Single edits to a minibinder against a LytR/AlgR family response regulator

The target is a LytR/AlgR family response regulator transcription factor from Actinomycetes, and the sequence used may represent one domain of it. Its binding site is a largely helical surface where leucines and a phenylalanine lie among arginines and acidic residues.

Target sequence: MNAAVDYPQTAPASLRVLAVDDEPPALDELAFLLRADPRVAKVTTATDATEALRVLRDTDVDAVFLDIRMPGLDGMELARLLARFAKPPAIVFVTAYDDRAAEAFDLGVTDYVRKPVQADRVAESLRRG

Starting binder, 63 residues: MSEEEEWEKALERARRYREILKKYGASSKTISFIENLPDSSLKELKKDVELLDLMVELFEANQ

Predicted starting complex, target first:
Amino acid sequence: MNAAVDYPQTAPASLRVLAVDDEPPALDELAFLLRADPRVAKVTTATDATEALRVLRDTDVDAVFLDIRMPGLDGMELARLLARFAKPPAIVFVTAYDDRAAEAFDLGVTDYVRKPVQADRVAESLRRG
Amino acid sequence: MSEEEEWEKALERARRYREILKKYGASSKTISFIENLPDSSLKELKKDVELLDLMVELFEANQ
């Protein structure tokens, strides 16, 4: 049996990922990059916090990639909720904005990634989580 | 169900969830969101109540 810690490209795909962004082109690009990574078994997408919470209610999710700015309940508040779980998913912010990085750091999120998103940066975030 | 009955039912659920989320230490921003629920559109109120339902359900299920 191969443990994937040292050789991620030899591990079977196992990660179930939720990608959240209210802008469809950005969401599609992120989902494409995530689905291309060999560690990712499934990518589910959501365009707002309500959709994201429905996915989290109905399925097991290992990592959430989310944009901070969304209408209604924004990504930071969604992350605050998730961080209160006894076993929280890995949280990766993907955003055009730097001004919330200190707040994200205080929450202990796995990563904070600037848009535009690149494949090698996504791969690094998945390695952390 | 009449629109007025739907309003009252939605408002009652929102008040109940406000107390639950305060008990679990919701952030001040989340509490402000709950305290400023829309009062001009039943459709908008229903969306916000669904969000609150999900937040409470997930918080309780994942302790």

All structures and outcomes here are computed, and none has been measured experimentally.

In the starting design, binder helix 3 lays L51, L54, L58, M55 and F59 against a patch that includes target L53, L56, L73, L81 and F85. Binder S27, K29 and T30, in a loop and helix 2, gather around target E77. Each mutant carries one binder edit and is compared with the working design, meaning the best design up to that point.

With L51F, in helix 3, the modelled interface deteriorates. Leucine rests against target A49 and L73, and phenylalanine also reaches T50 and L53, but the backbone hydrogen bond from binder G25 to target R84 disappears. The larger ring may gain its contacts by shifting the binder unfavorably.

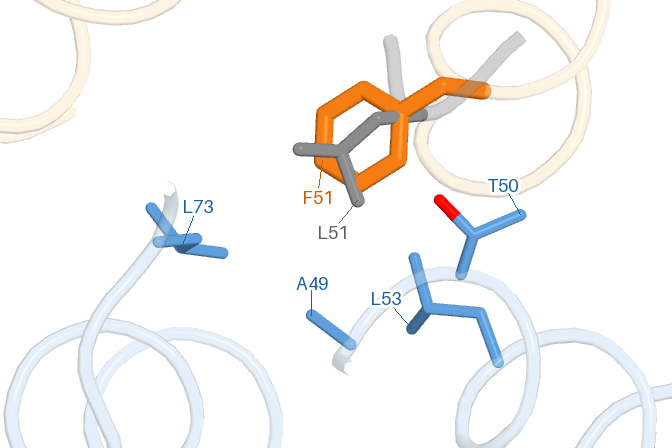
L51F beside target A49, T50, L53 and L73, with the old side chain in gray, the new one in orange and target residues in blue. In every panel, a dashed line is a polar contact in that particular model; a bond that most other predictions lack is treated as absent in the text.

The loop edit S27W also makes the modelled interface deteriorate. Serine hydrogen-bonds to target E77, whereas tryptophan finds no lasting partner, and the bond from binder G25 to target R84 is again lost. A small hydroxyl probably suits the approach to this carboxylate better than a bulky indole.

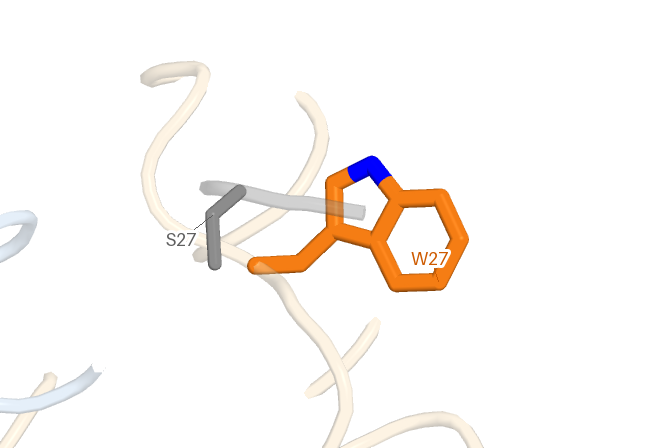
S27W, with the old binder superimposed on the new pose and no target residue near enough to draw.

The modelled interface deteriorates with L58Q, in helix 3. The leucine nestles among target L53, L56, R57 and F85, while the glutamine mutant cannot be placed reliably. An amide would likely shed water here without finding hydrogen bonds in return.

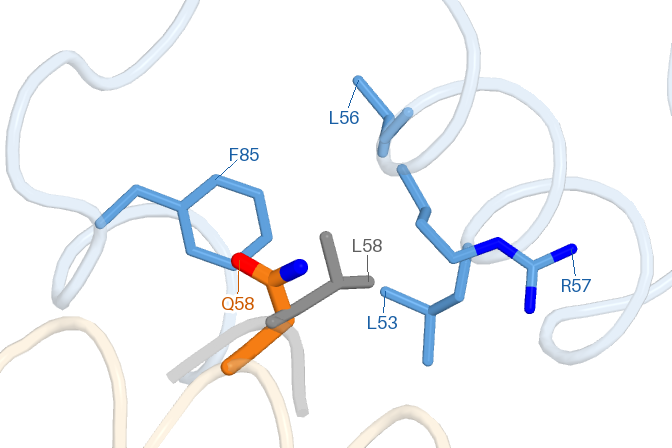
L58Q with target L53, L56, R57 and F85.

F59E, at the next position, causes the modelled interface to deteriorate sharply. Phenylalanine lies against target L81 and R84. Glutamate could in principle pair with the arginine, but no dependable pose emerges, suggesting that charge cannot substitute for nonpolar packing here.

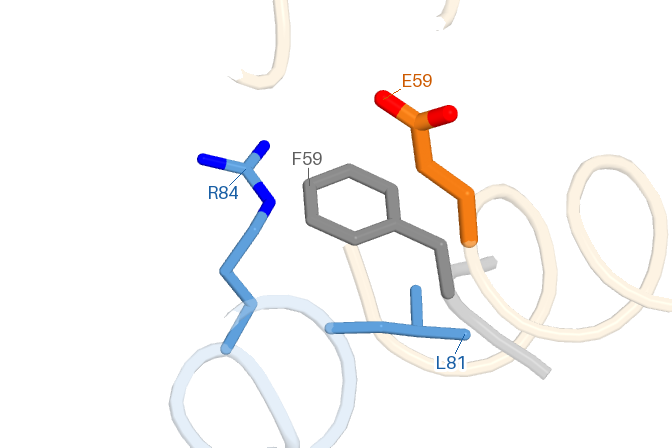
F59E with target L81 and R84.

Under Q63N, at the binder's C terminus, the modelled interface deteriorates. Glutamine only grazes target R84 and A86, and the placement of the asparagine mutant is uncertain. Such light contacts do not explain the loss.

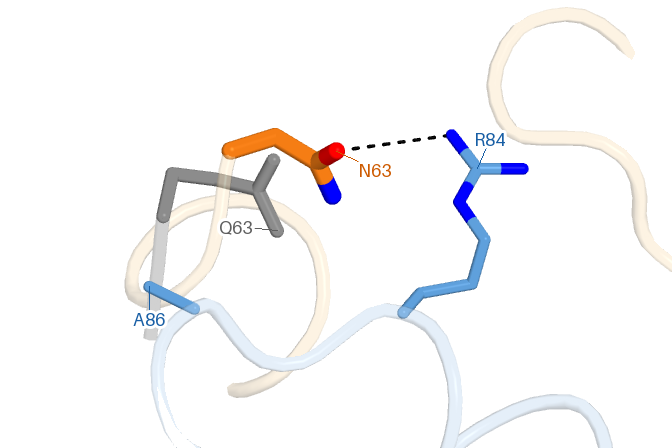
Q63N with target R84 and A86.

L58N brings a large deterioration of the modelled interface. The leucine's fit among target L53, L56, R57 and F85 gives way to an unresolved pose. Asparagine is polar like glutamine but shorter, so it may cover this hydrophobic patch even less well.

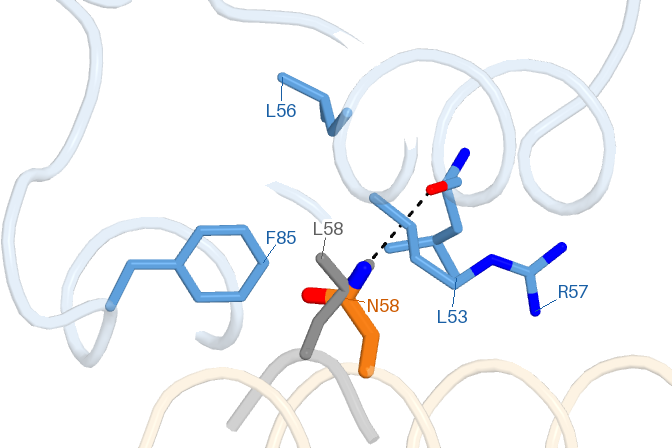
L58N with target L53, L56, R57 and F85.

With Q63E the modelled interface deteriorates. The edit adds a negative charge where glutamine brushes target R84 and A86, but the prediction is too uncertain to show a salt bridge. The sensitivity of this terminal residue remains unexplained.

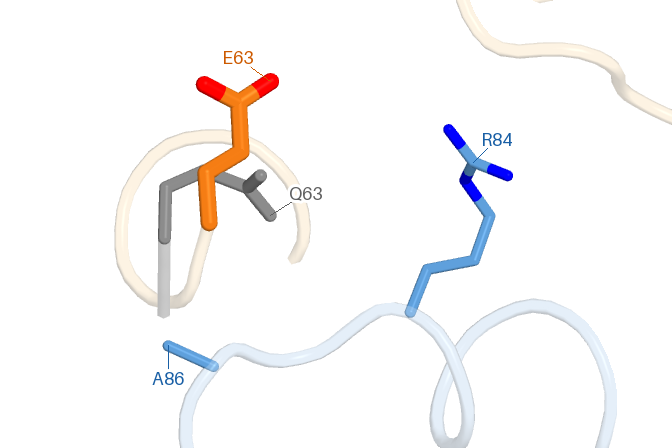
Q63E with target R84 and A86.

The modelled interface deteriorates markedly with N62F, at the end of helix 3. Asparagine leans on target F85, and its backbone hydrogen-bonds to that of target A86. The mutant has no trustworthy pose, perhaps because the ring obstructs the close approach that this backbone bond requires.

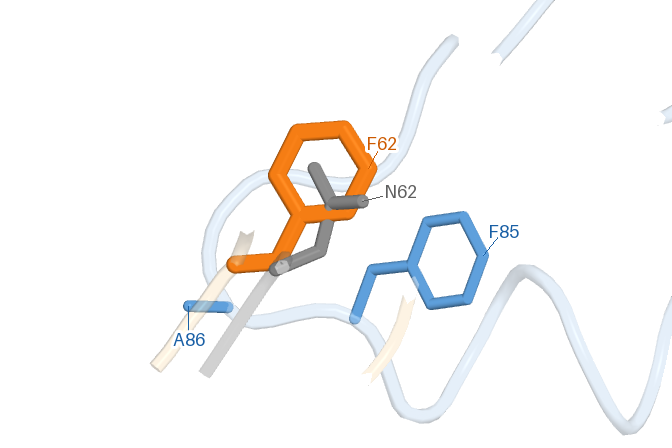
N62F with target F85 and A86.

L51Q leaves the modelled interface essentially unchanged, and the edit is not kept. Glutamine still touches target L73 and exchanges the contact with A49 for a hydrogen bond to T50, while binder M55 gains contact with target L53. Unlike position 58, this position appears not to need a hydrophobic side chain.

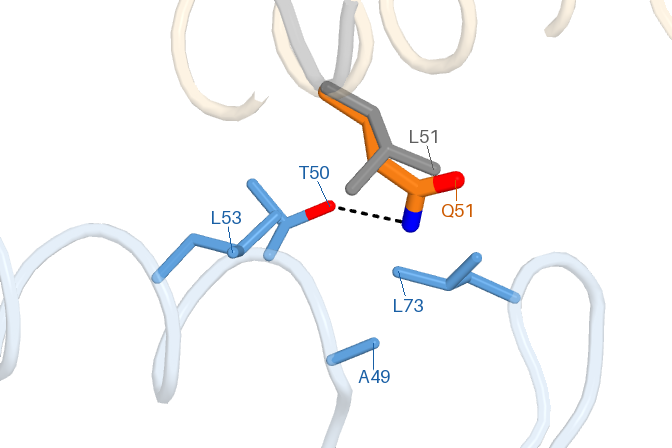
L51Q with target A49, T50, L53 and L73.

K29M, in helix 2, makes the modelled interface deteriorate. Methionine preserves the contact with target E77 and removes a positive charge close to target R100, and binder L54 gains contact with target T50. Although that looks favorable, lysine's attraction to the acidic target residues D74 and E77 may outweigh the repulsion.

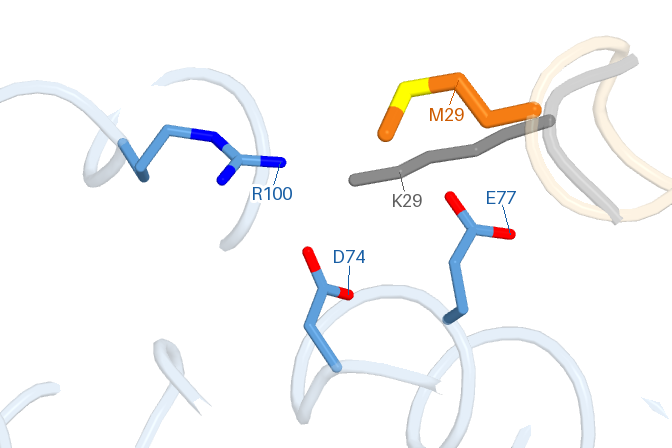
K29M with target D74, E77 and R100.

With L58Y, the modelled interface deteriorates severely. No reliable arrangement replaces the leucine's packing against target L53, L56, R57 and F85. Tyrosine adds both bulk and a hydroxyl, so together with the amide mutants it suggests a pocket suited to a nonpolar group of about leucine's size.

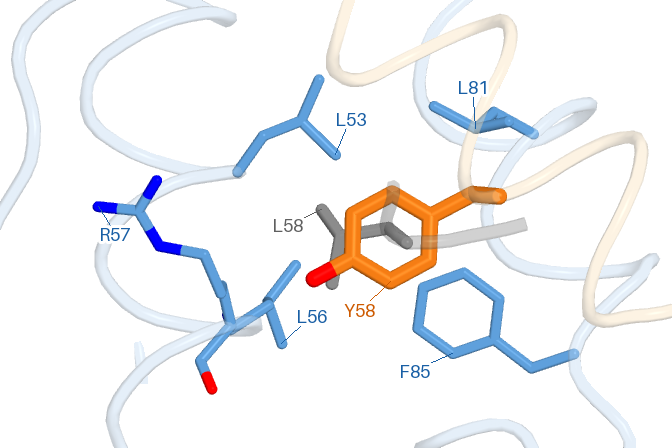
L58Y with target L53, L56, R57, L81 and F85.

A steep deterioration of the modelled interface follows L54V, in helix 3. The binder's leucine reaches target L53, R54 and R57, whereas the valine mutant cannot be positioned with confidence. Valine is hydrophobic too, but its shorter, beta-branched side chain may fall short of these partners and is less favorable in a helix.

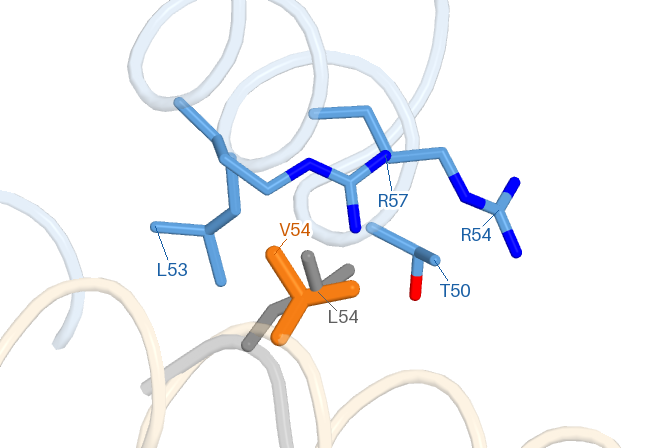
L54V with target T50, L53, R54 and R57.

With D48N, in binder helix 3, the modelled interface improves, and this mutant becomes the working design. Neither aspartate nor asparagine makes a persistent contact with the target, so direct contacts do not account for the gain. Removing the negative charge may act indirectly.

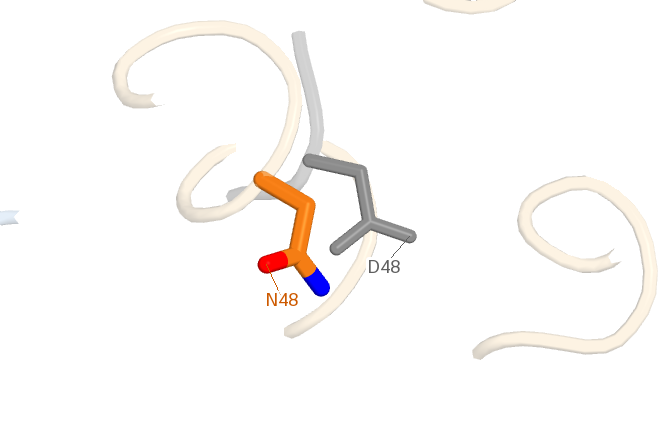
Binder edit D48N, with no target residue near enough to draw.

L51G improves the modelled interface and is carried forward with D48N. In the D48N design, the leucine contacts target A49, T50, L53 and L73, while glycine only skims T50 and L53. However, binder K47 gains packing and a backbone hydrogen bond with target T50, and binder E50 settles against target R54. Glycine usually costs helix stability, but removing the side chain may let this helix sit closer. That reading fits the loss with bulky phenylalanine and the neutral result with glutamine, which is near leucine in size.

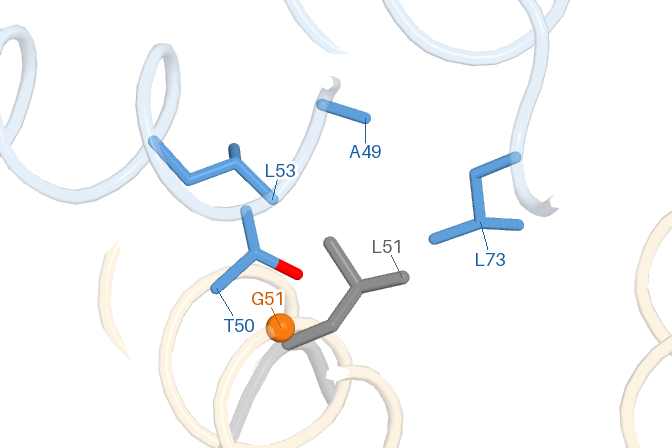
L51G with target A49, T50, L53 and L73.

The modelled interface deteriorates with E50Y, in helix 3. Glutamate lies against target T50 and R54 and forms a salt bridge with the latter. Tyrosine instead hydrogen-bonds to target R57, and a salt bridge in the working design between binder K29 and target D74 is lost. The new bond apparently does not repay the missing charge pairs.

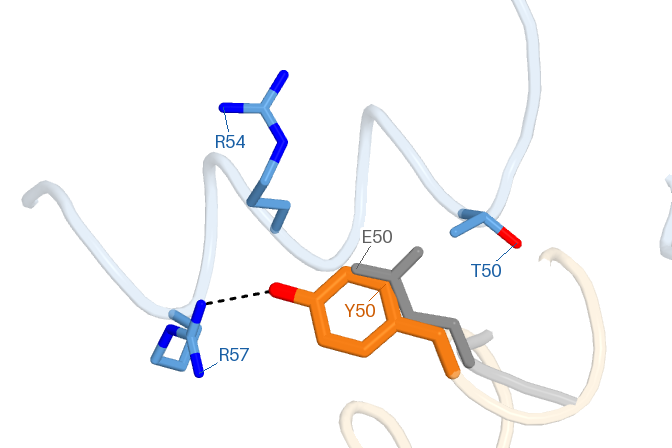
E50Y with target T50, R54 and R57.

F59N makes the modelled interface deteriorate greatly. Asparagine still touches target L81 and replaces the ring's packing on R84 with a hydrogen bond. Elsewhere, binder K29 loses its salt bridge to target D74, and binder E50 its packing against target R54. As with glutamate, a polar side chain seems unable to anchor this end of the helix.

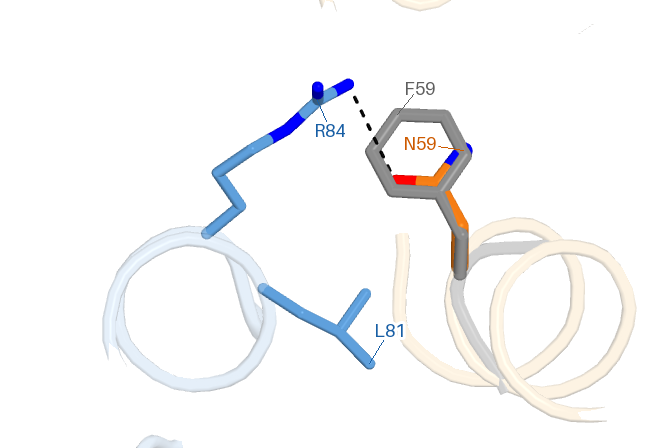
F59N with target L81 and R84.

Under the charge reversal E50K, the modelled interface deteriorates strongly. The salt bridge to target R54 gives way to a positive charge near target R57, and binder K47 loses its packing against target T50. Repulsion from the arginines plausibly explains why lysine fares worse than neutral tyrosine.

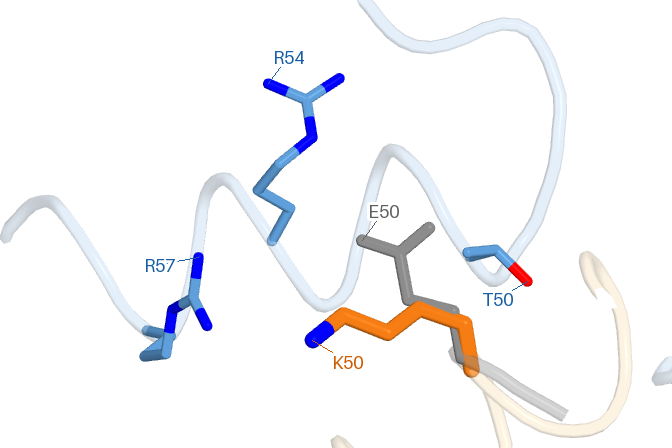
E50K with target T50, R54 and R57.

The modelled interface improves with T30L, in helix 2, and the edit joins the working design. Threonine hydrogen-bonds to target E77, whereas leucine rests against that residue. Covering the glutamate's methylene groups may be worth more than the bond, especially as binder S27 still supplies a polar partner.

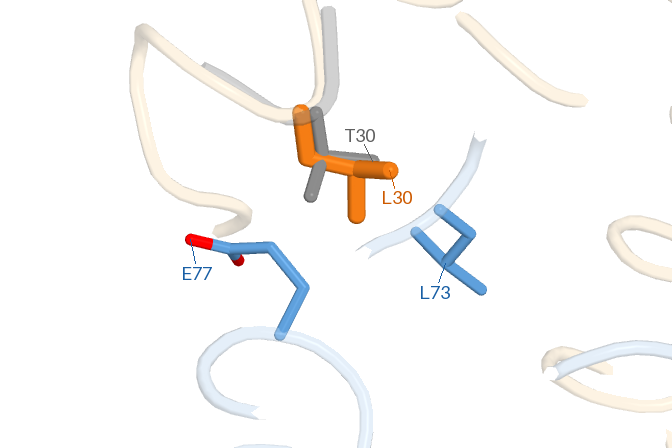
T30L with target L73 and E77.

With F59L, the modelled interface holds about level, so the working design retains phenylalanine. Leucine preserves the packing against target L81 and R84, and binder E57 gains a salt bridge with target R57. Hydrophobic character seems to matter more here than aromaticity.

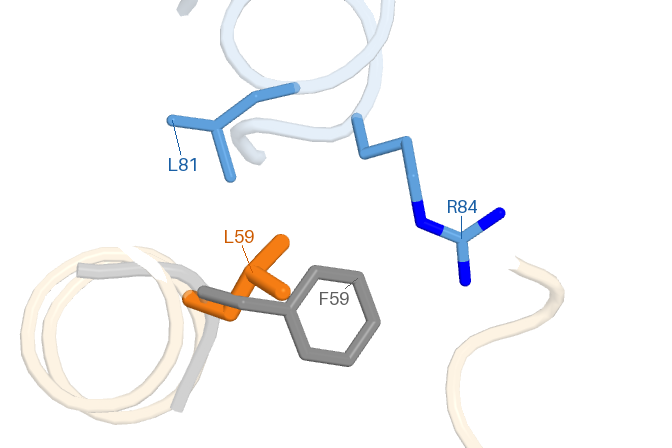
F59L with target L81 and R84.

The best design overall combines D48N, L51G and T30L. Its modelled interface is greatly improved over the start and is predicted with confidence.

Final binder sequence: MSEEEEWEKALERARRYREILKKYGASSKLISFIENLPDSSLKELKKNVEGLDLMVELFEANQ

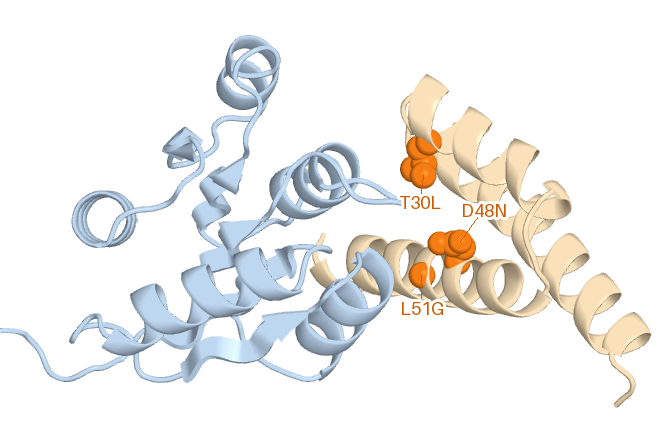
The whole final complex, with the target in pale blue, the binder in pale orange and the side chains that differ from the start as orange spheres.

Against this target, the predictions favor a helix anchored by nonpolar side chains at binder positions 54, 58 and 59. Leucine at 54 spans target L53, R54 and R57, leucine at 58 fills the patch around target L56 and F85, and either phenylalanine or leucine at 59 covers target L81 and R84. Binder M55 extends this face to target L73, although no edit tests it. Position 51 does best with glycine among the residues tried, and the helix end favors asparagine at 62, with its backbone bond to target A86.

Around that core, the predictions favor glutamate at binder position 50 facing target R54, lysine at 29 facing target D74, and serine at 27 with leucine at 30 beside target E77. They also prefer asparagine at binder position 48 and glutamine at 63, for reasons the contacts leave open. They disfavor polar replacements at 58 or 59, shortening 54 to valine, a positive charge at 50, loss of the charge at 29, and bulky aromatic rings at 27, 50, 51, 58 or 62.